# Mutating a minibinder against a Lactobacillaceae toxin

Target, a toxin from Lactobacillaceae (possibly one domain of it): MICMYAYEKLASEYPNININYHHKMPHHLAGLYLGDGDILLNPSVSNTKMYETLQEEIAHYDTTVGDIVTKDTIDSRKQEHRARSLAMTRAVSLDKLIYCHNHGLWELDEIADYCNVDVEYLTDAINNYRVKRGLTFAYKGYRFDLRKNVKIEKI

Starting binder, 85 residues: MTERELRRAIEDAVALGRRLLATSNLPLRFTVVLEDMEQGYYAFLDEVRRTGRFTREERIAELAQQLRDVNWLVAEILKARAARQ

Computed backbone of the complex, before any changes:
């Protein structure tokens, strides 16, 4: 196959990660980080869900390598949030949002398609930026206004 | 298995999973997945009680699937524990 799905391209960028496509996974479970760079992915989910899931499991790998392991349920929620936040900024990067702005991809479904995520995930990623960067901010010569959706203006 | 036997088996498997995770140093992702399965189990029981929409056969089929799912996760926990020795 000459053309790769986004999740396959992402996987190729992490040579220390072993991905096992596991057909026997529960239908509602898209992935599972096993530790030590080993990830299970459910091949029965959509390509979009595979990309989102791989980003999240890689984020677990990256944050776990920092030796942030606890058995407390509260700490588990904080770790899950950190991993998801990191995954969302990687999947829906500000560079991708600028690209969409400059290339006529202005509707949420068009932006989501370009980022290889579903619209709900894109919406979560935008909200993540609101929390981390604020409702308006500058990046690479562009002003982002996130008060409603994503509004970008070249400075 | 009867409906009651399936419910007991699910609850026992979840409890086993929790004990295995509490005594091991596995990625927190395992804990999140187990909690999601447990929440789904109780949500299903609540829906059955509130709505009455499920036949006995439908309830047994769903509970059997949930038991397979939890047992799958417990097996993965056991494998991960063994690999870290």

The site spanned a target loop around P26, strand residues G31 to G35 and L40, and helical residues including E57, H60, S76, R77 and E80. The binder met it with its second and third helices and the loop preceding the second. Every structure and binding outcome here was computed, and none came from an experiment.

## L to A at position 21, R to M at position 29

This pair seemed to hurt predicted binding. Binder R29 had formed salt bridges with target E57 and E80, hydrogen-bonded to the G31 backbone and packed against L32, Y33 and H60. Methionine kept only the H60 contact. Position 21, in the first helix, made no steady contact either way, so the lost polar bonds were the likelier cause.

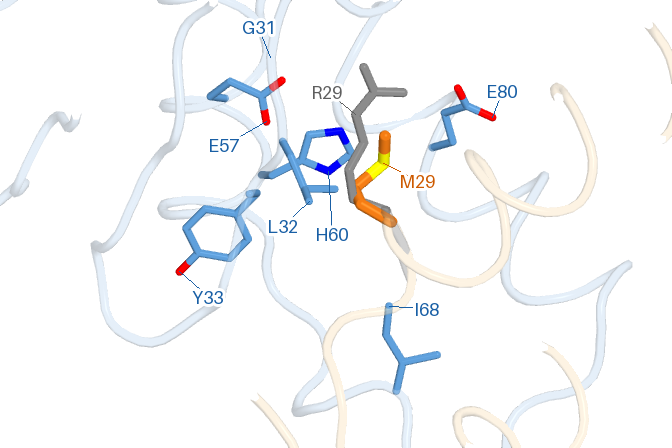
R to M at position 29 near target G31, E57, H60 and E80, with the old side chain gray, the new one orange and target residues blue. The close-ups each come from a single predicted structure, whose polar contacts are dashed; some don't hold up in repeat predictions, and the text doesn't count them.

## A to F at position 22, R to M at position 29, R to W at position 84

The computed verdict was strongly detrimental, and no reliable bound structure emerged. Binder A22 had made no steady contact, while R84 in the third helix had grazed target D36. Two added aromatics may have compounded the loss of R29.

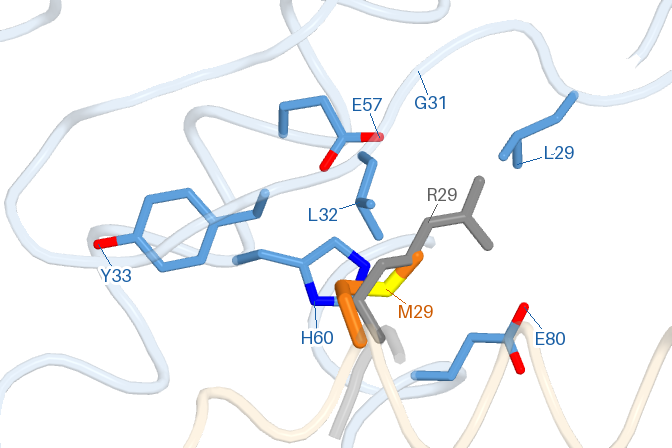
R to M at position 29, with target G31, Y33, E57 and E80.

## L to E at position 28, E to Q at position 35

The modelled interface bound about as well as the running best, which remained the starting design. In the second helix, E28 kept leucine's contact with target Q79 and added a hydrogen bond to S76. Binder Q35 gained one to target R77. These extra bonds may only have repaid the cost of shedding water.

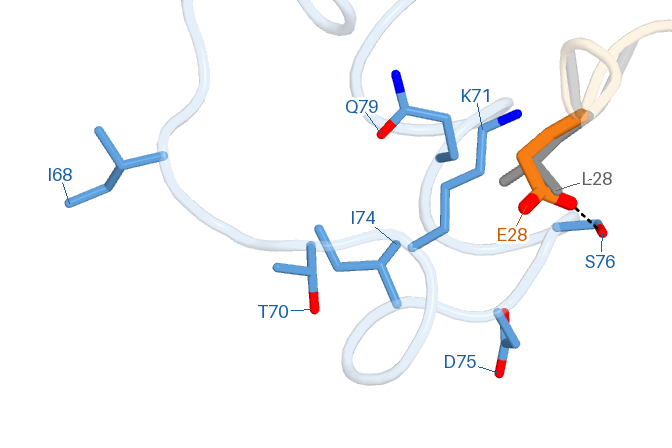
L to E at position 28, with target S76 and Q79.

## A to G at position 22, P to D at position 27

With these mutations, predicted affinity fell. Binder P27 had lain against target Y33, L34 and G35, whereas aspartate reached only Y33. Proline probably both stiffened the loop and suited this largely nonpolar surface. G22 made no steady contact, but could have loosened the first helix.

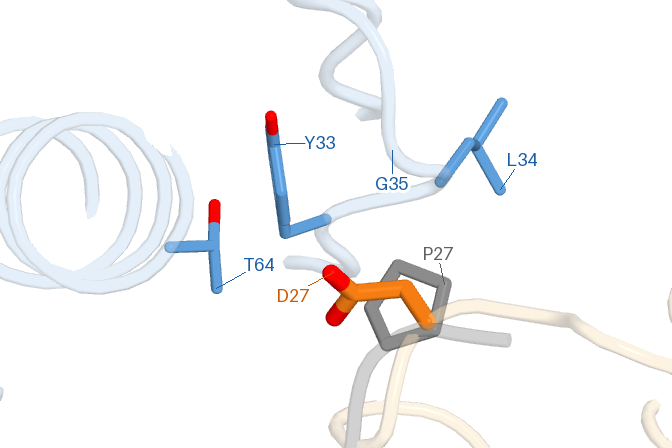
P to D at position 27, with target Y33, L34 and G35.

## N to L at position 25, R to N at position 29

The binder ended up with about the same predicted binding, and neither mutation was kept. Binder N29 lost both salt bridges but hydrogen-bonded to the backbone of target Y33 and packed against Y33 and H60. In the binder's loop, L25 newly touched target V69. Either gain might have offset the loss.

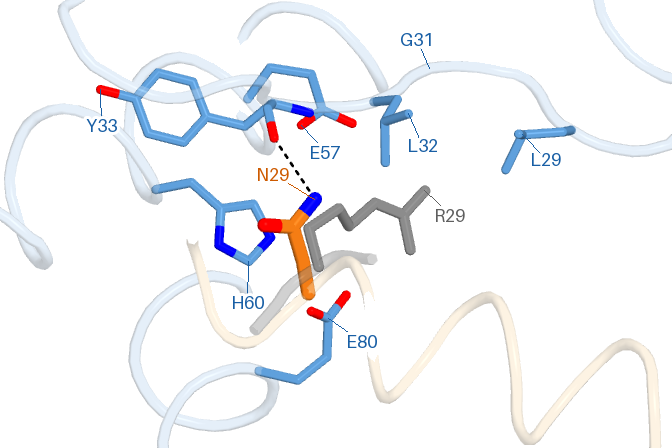
R to N at position 29, with target Y33, E57, H60 and E80.

## N to K at position 25, D to V at position 69

This variant was predicted to lower affinity sharply and gave no trustworthy complex. Binder N25 had lacked a steady contact, while D69 in the third helix had rested on target P26. Valine is a poor helix former, but the blame could not be assigned.

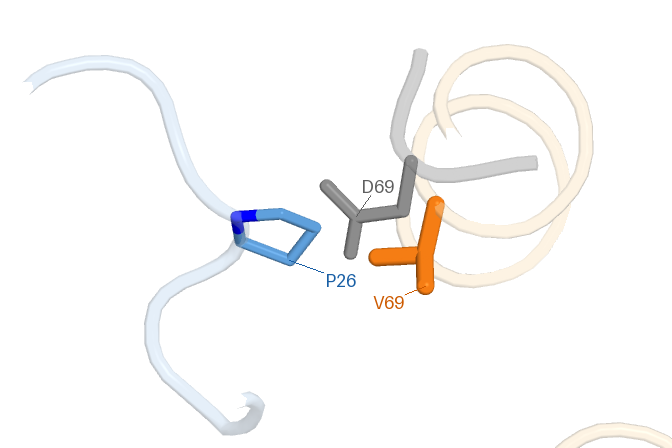
D to V at position 69, with target P26.

## R to K at position 29, R to F at position 84

These mutations appeared to weaken predicted binding, and the binder could not be placed confidently. Lysine kept the charge of R29 but lacked its flat, multi-donor tip, which had helped it link target G31, E57 and E80. Phenylalanine also removed a positive charge near target D36.

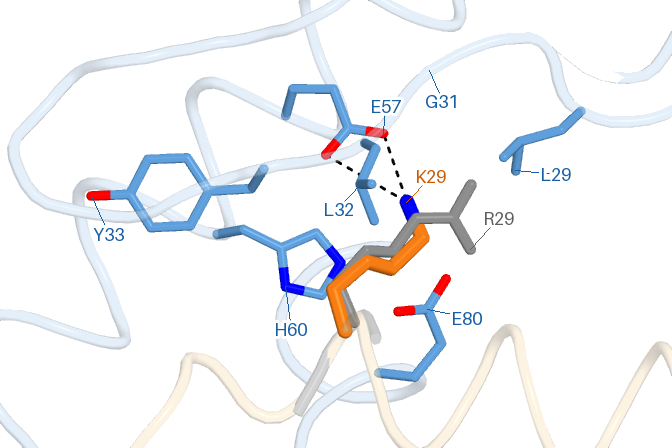
R to K at position 29, with target G31, E57 and E80.

## R to N at position 29, T to Q at position 31

The computed effect was inconsequential, and the starting design stayed. Binder N29 again bonded to the target Y33 backbone, while position 31 only brushed target S76 with either side chain. Asparagine had now been tolerated with different partners, suggesting that a bond to the strand backbone mattered more than charge.

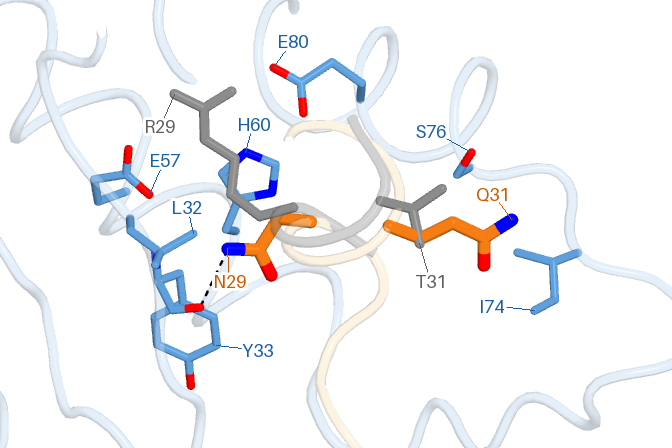
R to N at position 29 and T to Q at position 31, with target Y33, E57, S76 and E80.

## L to G at position 28, A to E at position 75

The interface was predicted to bind better, and this variant became the running best. Binder G28 gave up leucine's contact with target Q79 and merely skimmed T70 and S76. Position 75, in the third helix, made no steady contact before or after. The contacts did not explain the gain, though removing a side chain may have eased crowding.

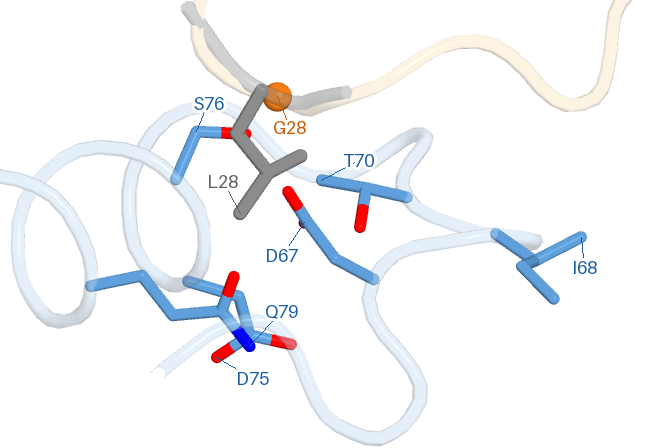
L to G at position 28, with target T70, S76 and Q79.

## N to I at position 25, G to A at position 28, L to H at position 73

Once these went in, expected affinity dropped. Binder I25 lost asparagine's contact with target I68 in the running best, and A28 remained a glancing contact. Binder H73 gained packing on target L32 and a bond to the Y33 backbone. However, R29 lost its bond to target G31, and P27 and F30 lost some strand packing, which probably outweighed the gains.

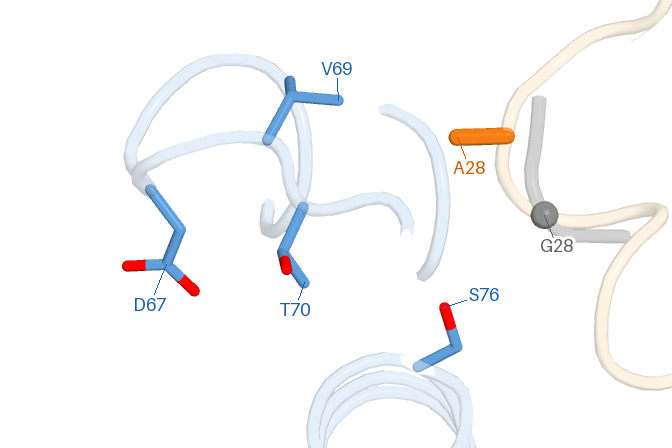
G to A at position 28, with target V69, T70 and S76.

## F to H at position 30, V to F at position 33

The binder came out far worse in predicted binding, with no dependable placement. In the second helix, F30 had covered target L32 and L34, and V33 had met target L29. Histidine may have been too polar for these leucines, or phenylalanine too bulky for valine's space.

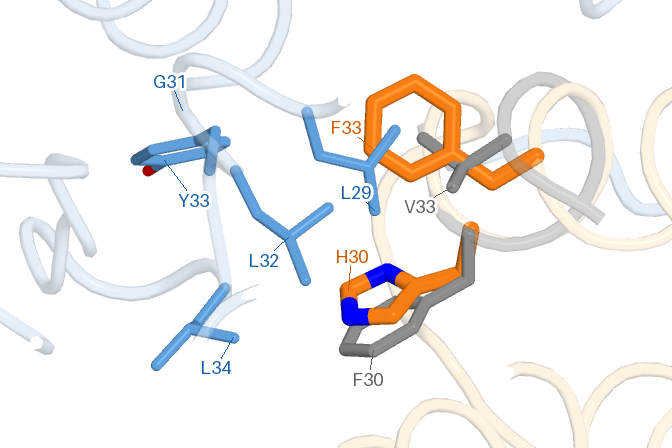
F to H at position 30 and V to F at position 33, with target L29, L32 and L34.

## A to Q at position 22, D to Y at position 69, R to Q at position 84

The prediction marked this variant as affinity-lowering. Binder Y69 kept target P26 and added a hydrogen bond to H27. But Q22 only packed against target K71, where alanine's backbone had hydrogen-bonded in the running best, and Q84 lost the salt bridge arginine now made with target D36. Those losses plausibly dominated.

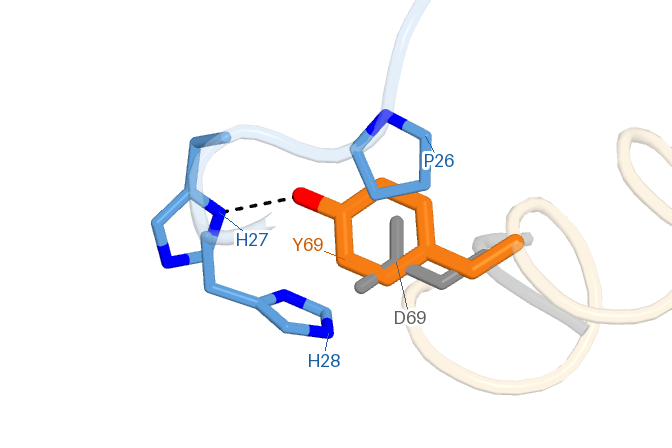
D to Y at position 69, with target P26 and H27.

## N to F at position 25, R to F at position 29, R to H at position 84

This combination seemed to hurt modelled binding severely. Binder F29 packed against target L32 and E80 but could form neither salt bridges nor a side-chain hydrogen bond, likely leaving the acidic pocket unsatisfied. Binder H84 lost the bridge to target D36, and F25 traded target I68 for V69.

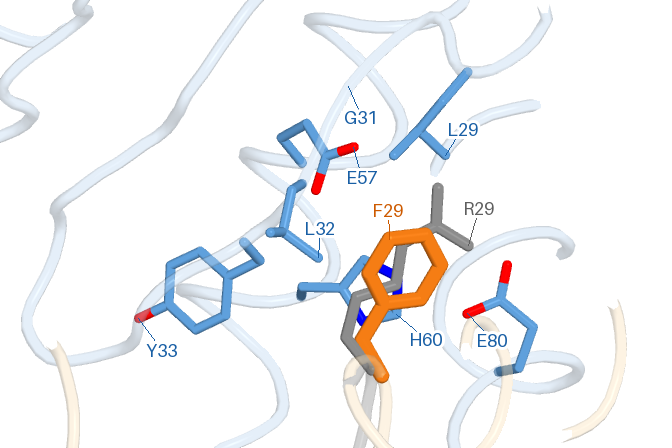
R to F at position 29, with target G31, L32, E57 and E80.

## A to G at position 9, L to R at position 16, E to Q at position 76

The computed verdict was beneficial, and all three were carried forward. Binder E76 had hardly reached target H22 and L40, whereas Q76 packed against L32. A neutral amide probably sat more easily beside leucines than a charge did. Positions 9 and 16, in the first helix, made no steady contact, though indirect effects remained possible.

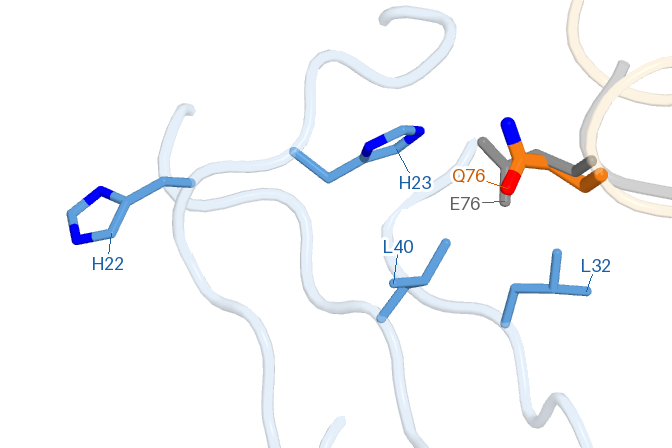
E to Q at position 76, with target H22, L32 and L40.

## F to V at position 30, R to E at position 68

The modelled interface bound better, making this the running best. Binder V30 only grazed the target leucines, L32 and L34, that phenylalanine had covered, and position 68 made no steady contact either way. Elsewhere, binder M37 gained target P26 and Q76 gained L40, so the smaller side chain may have let the helices reseat.

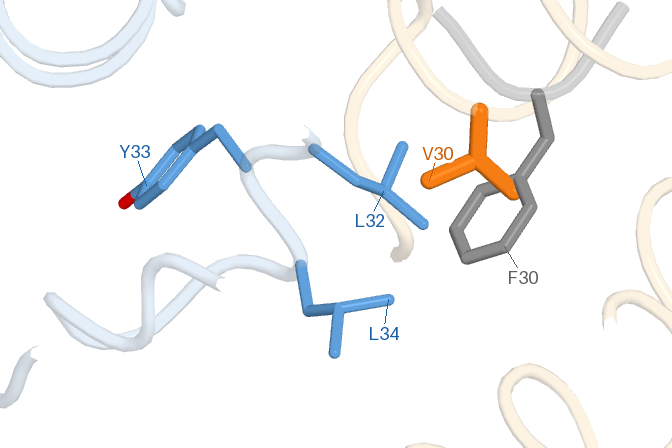
F to V at position 30, with target L32, Y33 and L34.

## G to L at position 28, Q to I at position 76

With this pair, predicted affinity fell, and neither was kept. Binder L28 packed against target V69, and I76 added target L34 to its L40 contact. Yet binder V32 and E35 lost target R77, including the E35 salt bridge, and M37 lost P26. The added bulk may have displaced the second helix.

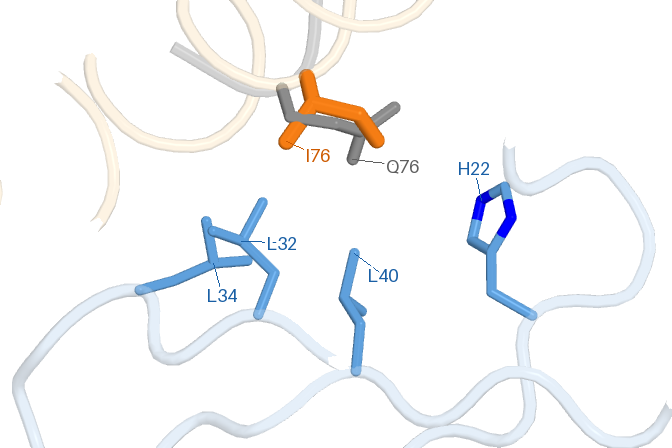
Q to I at position 76, with target L34 and L40.

## The best design and what the target wants

The best design carried G9, R16, G28, V30, E68, E75 and Q76. It had a confidently modelled interface and was predicted to bind far better than the start.

Final binder: MTERELRRGIEDAVARGRRLLATSNLPGRVTVVLEDMEQGYYAFLDEVRRTGRFTREERIAELAQQLEDVNWLVEQILKARAARQ

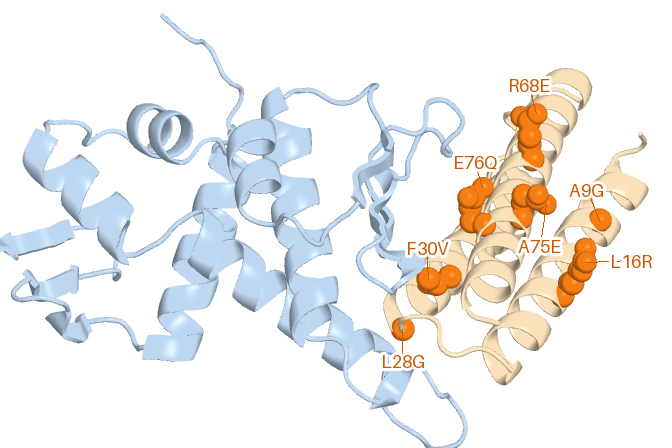
The final complex, with the target pale blue, the binder pale orange and side chains that differ from the start as orange spheres.

The predictions favored a hydrogen-bond donor at binder position 29 that reached the target's strand backbone. Arginine did so while pairing with E57 and E80, and asparagine was tolerated. Nonpolar packing came from binder P27 on target Y33 to G35, V33 on target L29, and W72, never varied, across target M25, P26, L29, L32 and L40. Binder M37 and D69 met target P26, while V32 lay against target S76, R77 and E80. Salt bridges joined binder E35 and D36 to target R77, and binder R84 to target D36.

Since mutations always came in groups, single-position preferences remained inferences. The predictions favored glycine at binder position 28, a small nonpolar residue at 30 and a neutral amide at 76. They disfavored variants with methionine, lysine or phenylalanine at 29, aspartate at 27, histidine at 30 alongside phenylalanine at 33, or replacements for D69 or R84. New local contacts tended not to pay when established ones were lost.